# Fitting a nanobody to the helical face of an XRE family regulator

A leucine on one helix is the landmark of this site on the target, an XRE family transcriptional regulator from Bifidobacterium pseudolongum. The binder is a 117-residue nanobody (VHH). Every structure and outcome here is a computed prediction, not a measurement.

Target sequence: MSKPTQLSETEKGVRDFIRAQMGLHGENGFSLSKKTGRSYTYTRERVEGLRAWTIADVDTLSALWGIPVLEFFSQAVKLR

Starting design: EVQLVESGGGLVQTGGSLRLSCTASGSTLRIGGAGWYRQVPGTQYELVAGISEEGTINYEDSVKGRFTISRDNAKNTLYLQMNSLKPEDTGMYYCAGRRRGSYRISWGQGTQVTVSS

The two are predicted to dock like this:
Amino acid sequence: MSKPTQLSETEKGVRDFIRAQMGLHGENGFSLSKKTGRSYTYTRERVEGLRAWTIADVDTLSALWGIPVLEFFSQAVKLR
Amino acid sequence: EVQLVESGGGLVQTGGSLRLSCTASGSTLRIGGAGWYRQVPGTQYELVAGISEEGTINYEDSVKGRFTISRDNAKNTLYLQMNSLKPEDTGMYYCAGRRRGSYRISWGQGTQVTVSS
Repeated sequence: MSKPTQLSETEKGVRDFIRAQMGLHGENGFSLSKKTGRSYTYTRERVEGLRAWTIADVDTLSALWGIPVLEFFSQAVKLR
Repeated sequence: EVQLVESGGGLVQTGGSLRLSCTASGSTLRIGGAGWYRQVPGTQYELVAGISEEGTINYEDSVKGRFTISRDNAKNTLYLQMNSLKPEDTGMYYCAGRRRGSYRISWGQGTQVTVSS
């Protein structure tokens, strides 16, 4: 059964920034999962906000999209 | 100094249609990725529809078959045709875009869409 997981404000910002970048790169949960090497379920749960993206996930997406990690967080924080 | 301006929102009854427009200064909507996002008050931003730099189009599952994203490169304008509107489509709709080679996302100020039952 689902766990009562609450994302922090920064974790929400990271989720929202990733969703925004997905739209602008033409990614959905399935295509993103293929490019990151994570399962579809892992990816869907983070895209939907049921689980937080980890810092390692940010490293992976930073490399995938060519976004410096510091900029990634800077823009994510602005979306909180 | 990209500015994005949305228009076309409003109040409409269930089953109705609206067409949203988003016009940009510069080339953000012509050659980069662009998309429409929405937020219901108190909730997270959700992608509604996006067009990638390569032209790949994605829709959120709940709007597939009802909404159509397109862009007019000559006018540097992004459109969202919304048909068969439902109350759950109510929210603030934002245009977003990025230039090729840029990781910065430019956002519009949003346009309200309200679907009454």

Numbering runs sequentially along each chain rather than by an antibody scheme. The landmark is target Leu24, which binder Ile105 contacts along with target Phe17, Ala20 and Gln21. Each step edits the working design, meaning the best binder so far, and is judged against it.

## 1. G33N/Y103R

The takeaway for G33N/Y103R is that predicted binding deteriorates sharply. Beforehand, binder Gly33 in CDR1 grazes target Leu24, while Tyr103 in CDR3 lies against target Ile67, Pro68 and Glu71. The variant cannot be placed reliably, and neither edit can be blamed alone.

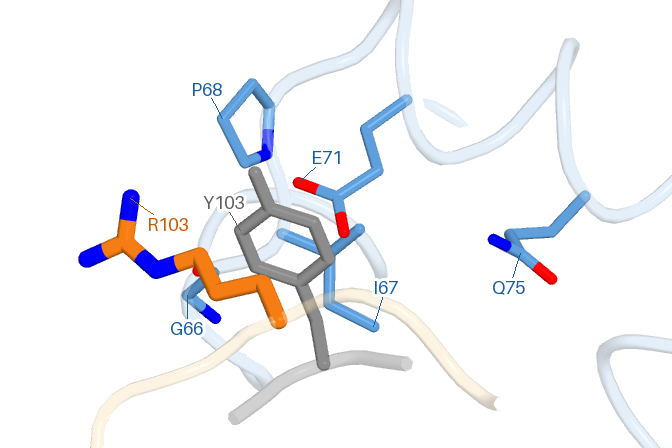
Y103R beside target Ile67, Pro68 and Glu71, with the old side chain gray, the new one orange and target residues blue. In every panel, a dashed line is a polar contact in that particular model; only those that persist from model to model count as bonds in the text.

## 2. G33T/Y103W/R104D

Our model estimates that G33T/Y103W/R104D greatly diminishes binding. Binder Arg104, in CDR3, starts with a salt bridge to target Glu71. An aspartate could repel that carboxylate, but with three edits and no dependable structure, this is conjecture.

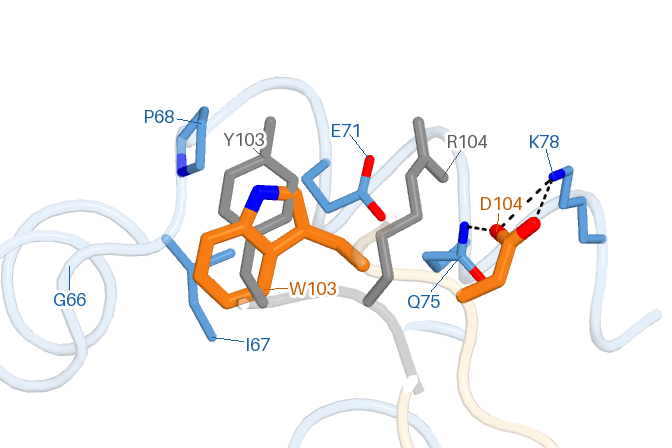
Y103W/R104D near target Ile67, Glu71 and Lys78.

## 3. G35L/S52R

The G35L/S52R variant loses predicted affinity. Gly35 in CDR1 lightly touches target Leu24, and Ser52 in CDR2 rests on target His25. Both replacements are much larger and may crowd the helix, though the variant's placement is too uncertain to tell.

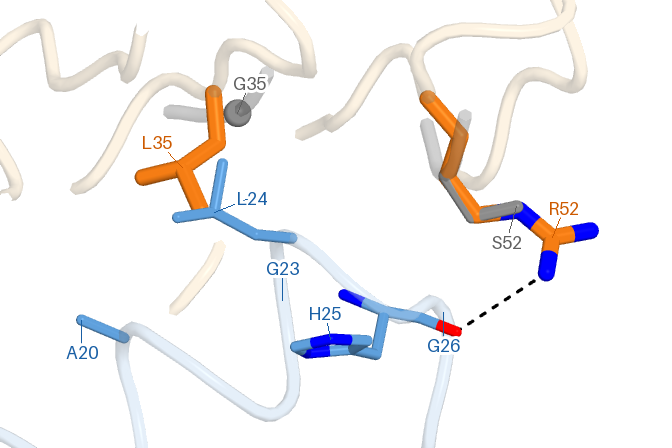
G35L/S52R near target Leu24, His25 and Gly26.

## 4. G97S/R104T

If we introduce G97S/R104T, we see roughly steady computed binding. Binder position 97, in CDR3, only brushes target Leu24 either way. Thr104 gives up the salt bridge to target Glu71, while hydrogen bonds appear from binder Gln44 to target Arg19 and from binder Asn58 to target Asn28. These may compensate, or the bridge may contribute little here. The starting sequence remains the working design.

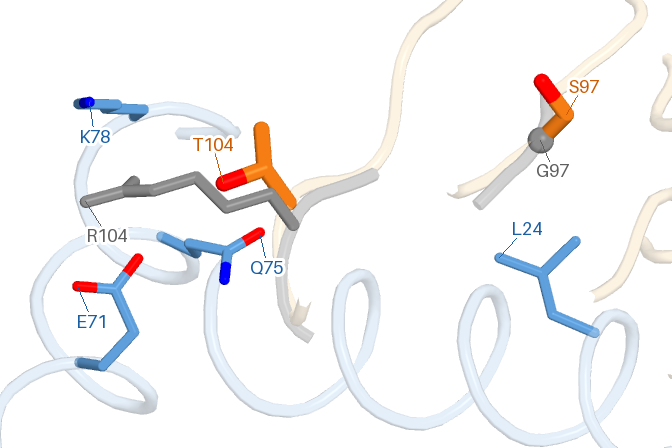
G97S/R104T with target Leu24, Glu71 and Gln75.

## 5. I51M/R98M/Y103R

For I51M/R98M/Y103R, the takeaway is that predicted binding improves. Binder Arg103 gives up the tyrosine's contacts with target Pro68, Glu71 and Gln75. It keeps the backbone hydrogen bond to target Gln21, adds a side-chain bond there, and lies against target His25, Trp65 and Ile67. Arginine plausibly suits this mixed surface because its long stem can pack while its tip donates hydrogen bonds.

Met98 in CDR3 reaches target His25 as well as Leu24, while Met51 in CDR2 stays peripheral. The edits share the credit, and all three enter the working design.

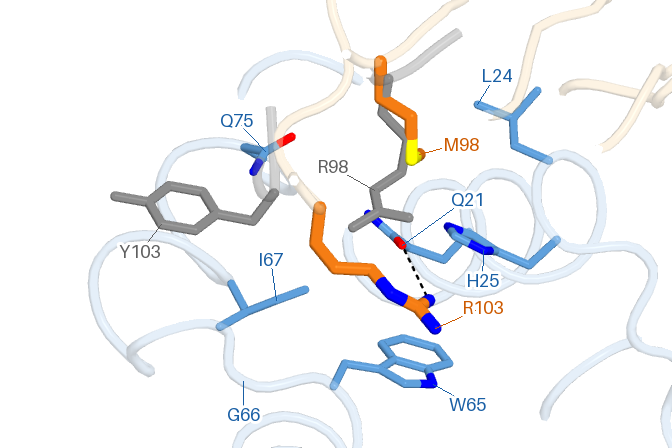
R98M/Y103R with target Gln21, Leu24, His25 and Trp65.

## 6. G33N/M98V

Our model estimates that G33N/M98V boosts binding. Where glycine scarcely reached, binder Asn33 packs against target Leu24 and hydrogen-bonds to its backbone. Framework Tyr37 also gains a bond to that backbone, while binder Val98 touches target Leu24 and His25 more lightly than methionine did. The new bonds may outweigh the lost packing, and both edits are carried forward.

The working design now contains both edits that fared badly in step 1, so their effect appears to depend on the surrounding residues.

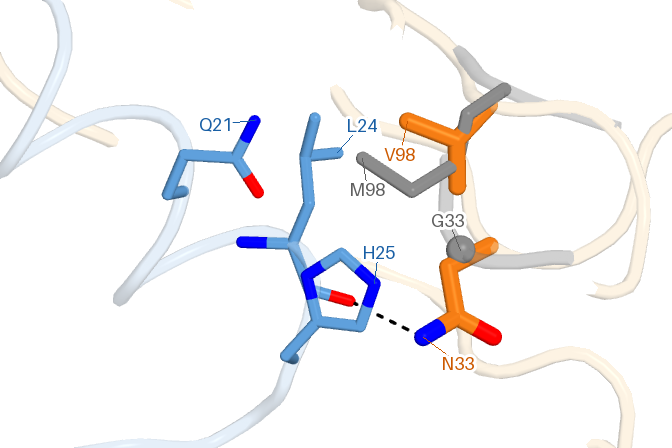
G33N/M98V beside target Gln21, Leu24 and His25.

## 7. R103F/I105Q

The R103F/I105Q variant loses much of its predicted affinity. Phenylalanine cannot reproduce binder Arg103's side-chain hydrogen bonds, which now reach target Gln21 and His25. Glutamine brings a polar amide to the largely nonpolar patch under Ile105 in CDR3. Either could be costly, but no trustworthy complex emerges.

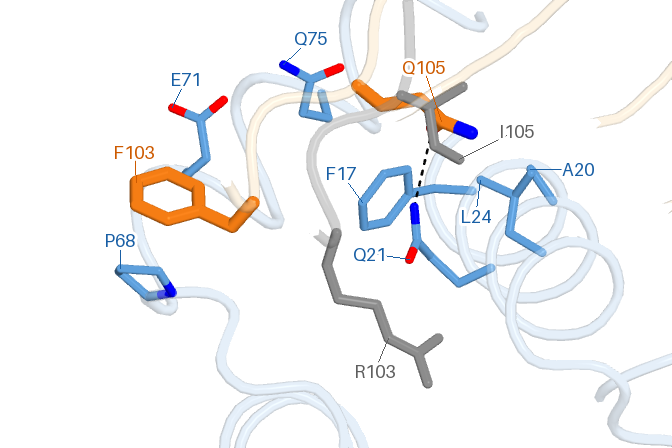
R103F/I105Q near target Phe17, Ala20, Gln21 and Leu24.

## 8. G50T

If we introduce G50T, we see tighter modelled binding. Gly50 in CDR2 has no consistent target contact, and threonine only skims target Gly23 and Leu24. Binder Tyr37 even loses its bond to the Leu24 backbone, so the contacts do not explain the gain. Thr50 joins the working design.

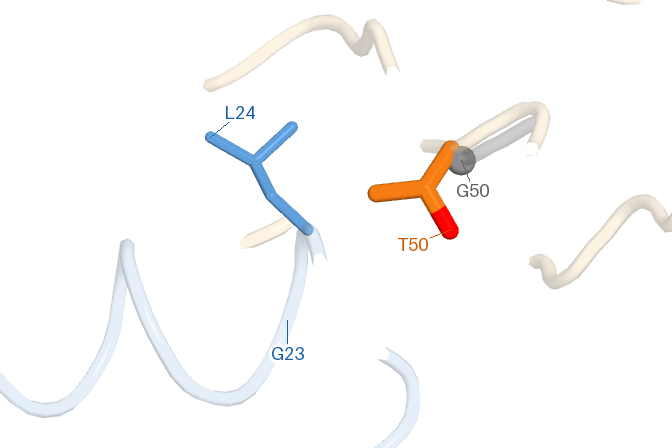
G50T next to target Gly23 and Leu24.

## 9. N33L/T50P/R104K

The takeaway for N33L/T50P/R104K is a steep deterioration in computed binding. Leucine lacks the amide that links binder Asn33 to target Leu24, proline may distort the strand at binder position 50, and lysine keeps Arg104's charge but changes its shape. Without a reliable complex, the cause stays open.

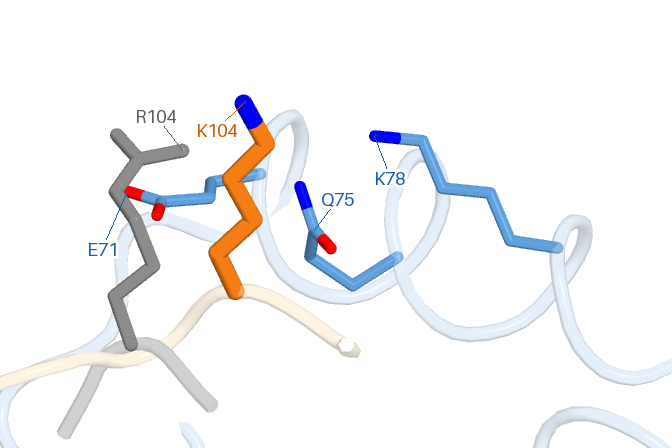
R104K beside target Glu71, Gln75 and Lys78.

## 10. N33W/R103Y/R104K

By our model's estimate, N33W/R103Y/R104K severely diminishes binding. Aromatic rings replace binder Asn33 and Arg103, whose side chains hydrogen-bond along the target helix from Gln21 to His25. Rigid rings may fit that stretch less well, although the variant finds no convincing placement.

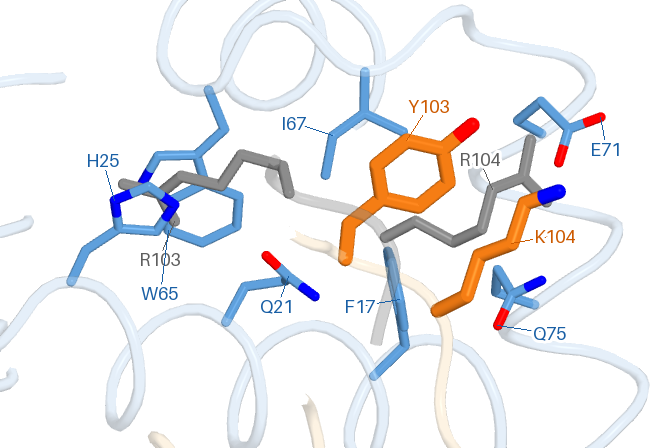
R103Y/R104K with target Gln21, His25, Trp65 and Glu71.

## 11. N33F/I105Y

The N33F/I105Y variant suffers a large loss of predicted affinity. Binder Asn33 and Ile105 both rest on target Leu24, so larger rings at both positions could overcrowd it. The modelled arrangement is too doubtful to confirm this.

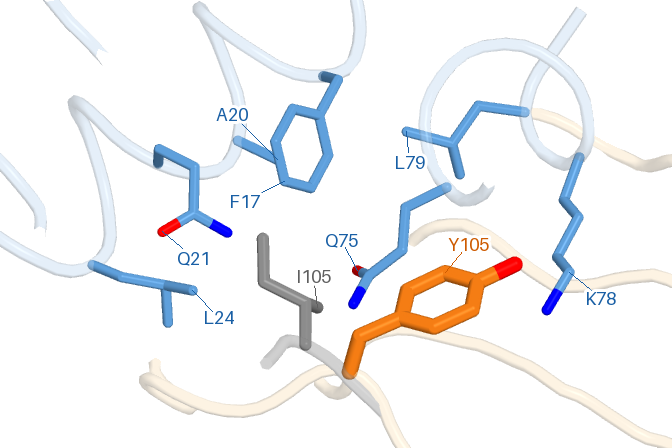
I105Y near target Phe17, Ala20, Leu24 and Gln75.

## 12. N33A/R103L

If we introduce N33A/R103L, we see far looser computed binding. Neither new side chain can hydrogen-bond, as binder Asn33 does with target Leu24 and binder Arg103 with target Gln21 and His25. Lost polar contacts are a plausible cause, but the variant has no well-defined pose.

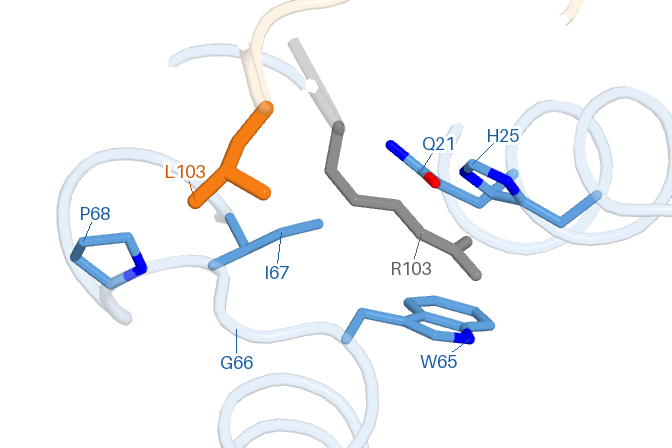
R103L near target Gln21, His25, Trp65 and Ile67.

## 13. N33F/G35I/A96L

For N33F/G35I/A96L, the takeaway is that predicted binding deteriorates badly. All three binder positions border target Leu24, Gly35 and Ala96 only lightly, and all three grow. No credible complex results, which hints, as in step 3, that room around this leucine is limited.

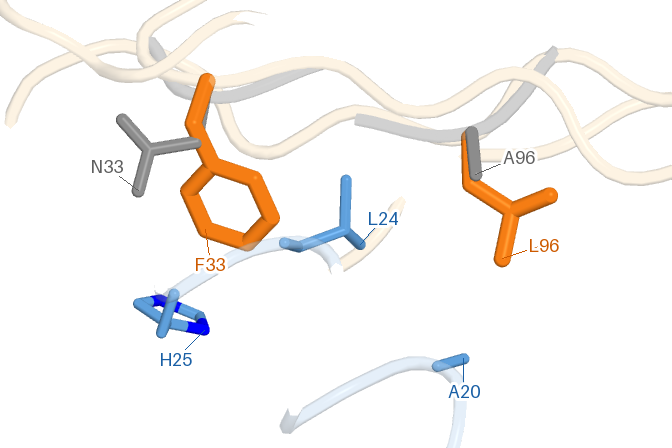
N33F/A96L near target Ala20, Leu24 and His25, with the variant laid onto the earlier design's pose.

## 14. N33S/R104Y

Our model estimates that N33S/R104Y greatly weakens binding. Binder Ser33 preserves the packing and hydrogen bond at target Leu24. Binder Tyr104 lies against target Glu71 and Gln75 without a salt bridge, and neighboring Arg103 loses a hydrogen bond to target Gln21. Since step 4 tolerates losing the bridge, the disturbance next door may be part of the cost.

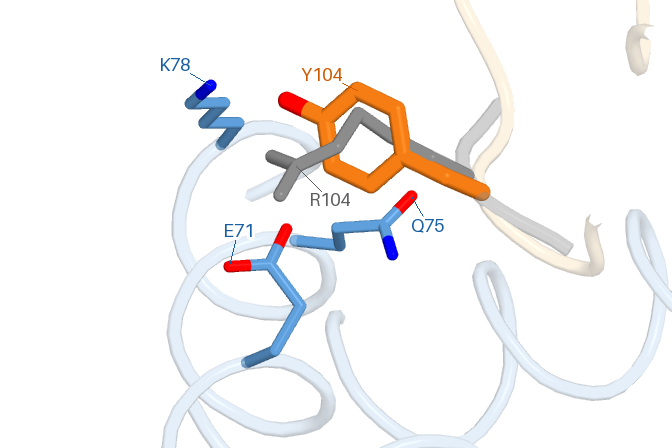
R104Y with target Glu71, Gln75 and Lys78.

## 15. R103T/R104N

The R103T/R104N variant is predicted to lose a great deal of affinity. Binder Thr103 retains the backbone bond to target Gln21 and the packing on Trp65 and Ile67, but the side-chain bonds to target Gln21 and His25 vanish, probably because threonine is too short. Binder Asn104 trades the salt bridge for a hydrogen bond to target Gln75, so either edit may contribute.

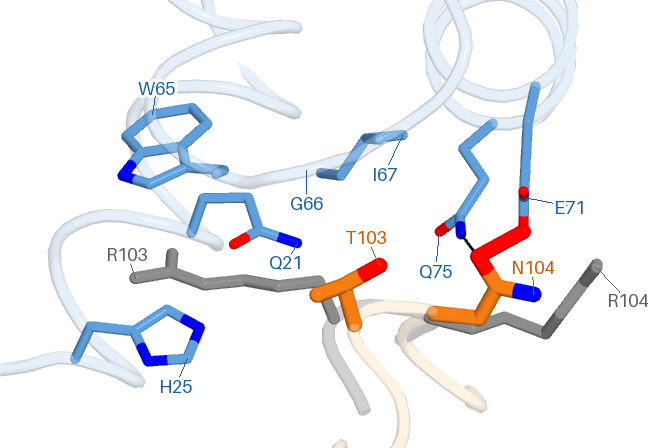
R103T/R104N among target Gln21, His25, Trp65, Glu71 and Gln75.

## 16. R103Q

If we introduce R103Q, we see much looser modelled binding. Binder Gln103 keeps the backbone bond to target Gln21 and still meets Trp65, but loses the side-chain bonds to target Gln21 and His25 and the packing on His25 and Ile67. This isolated edit suggests that polarity is not enough, and that arginine's reach or charged tip matters.

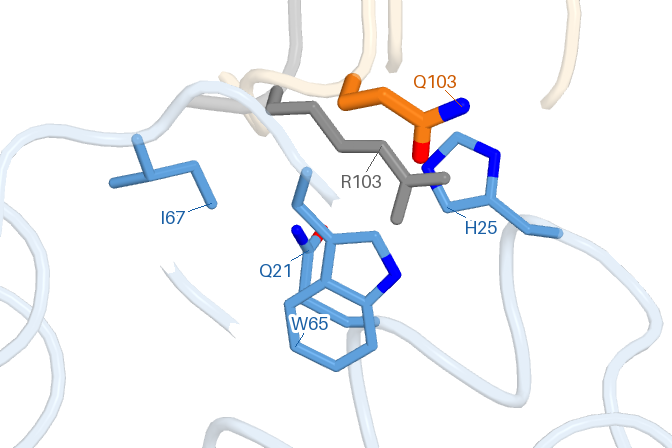
R103Q with target Gln21, His25, Trp65 and Ile67.

## 17. I105F

The takeaway for I105F is a large drop in predicted binding. Binder Phe105 still covers target Phe17, Ala20, Gln21 and Leu24, but loses the backbone hydrogen bond to target Gln75. Binder Arg103 also loses its bonds to target Gln21 and His25. The larger ring probably displaces CDR3, keeping its own packing at a neighbor's expense.

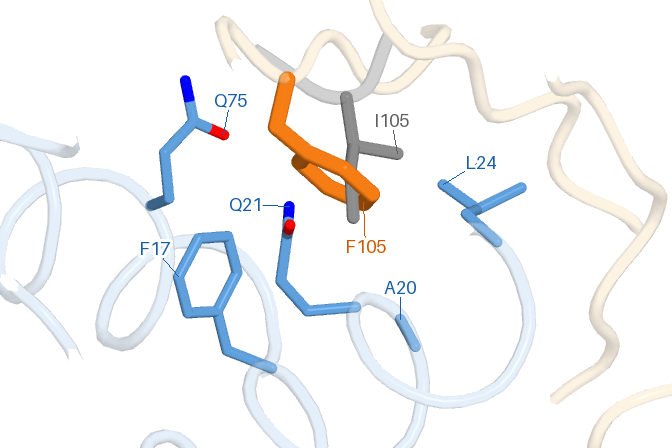
I105F among target Phe17, Ala20, Gln21, Leu24 and Gln75.

## What this target wants

The best design is the one from step 8, carrying G33N/G50T/I51M/R98V/Y103R. Its predicted binding is far better than that of the start, though its interface is modelled with only moderate confidence.

Final design: EVQLVESGGGLVQTGGSLRLSCTASGSTLRIGNAGWYRQVPGTQYELVATMSEEGTINYEDSVKGRFTISRDNAKNTLYLQMNSLKPEDTGMYYCAGVRRGSRRISWGQGTQVTVSS

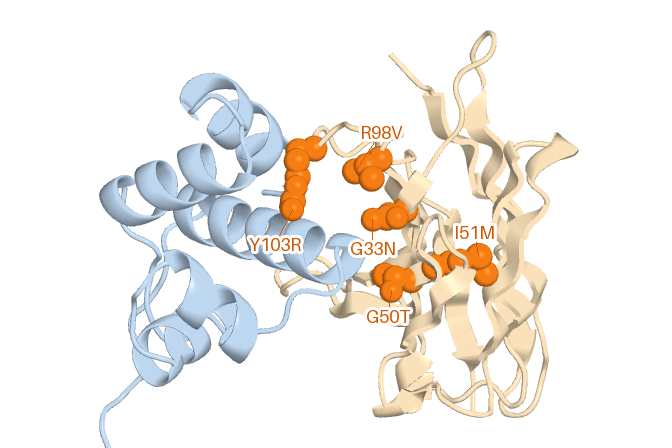
The whole final complex, with the target pale blue, the binder pale orange and side chains that differ from the start as orange spheres.

The predictions favor a CDR3 with a long, hydrogen-bonding arginine at 103, spanning target Gln21, His25, Trp65 and Ile67, and a branched, nonpolar isoleucine at 105, over target Phe17, Ala20 and Leu24. Single edits support both choices. Binder Arg104 pairs with target Glu71, but its own contribution is never isolated.

Around target Leu24, the predictions favor modest binder side chains: asparagine at 33 to bond with the target backbone, accompanied by valine at 98, and threonine at 50. Framework Tyr37, Gln44, Tyr45, Leu47 and Trp107 complete the interface and remain untested.

The computed results argue against shortening binder Arg103 or placing an aromatic ring at 105 and, less directly, against bulky hydrophobic residues at binder positions 33, 35 and 96. This target appears to reward close packing that leaves the hydrogen bonds along its helix intact.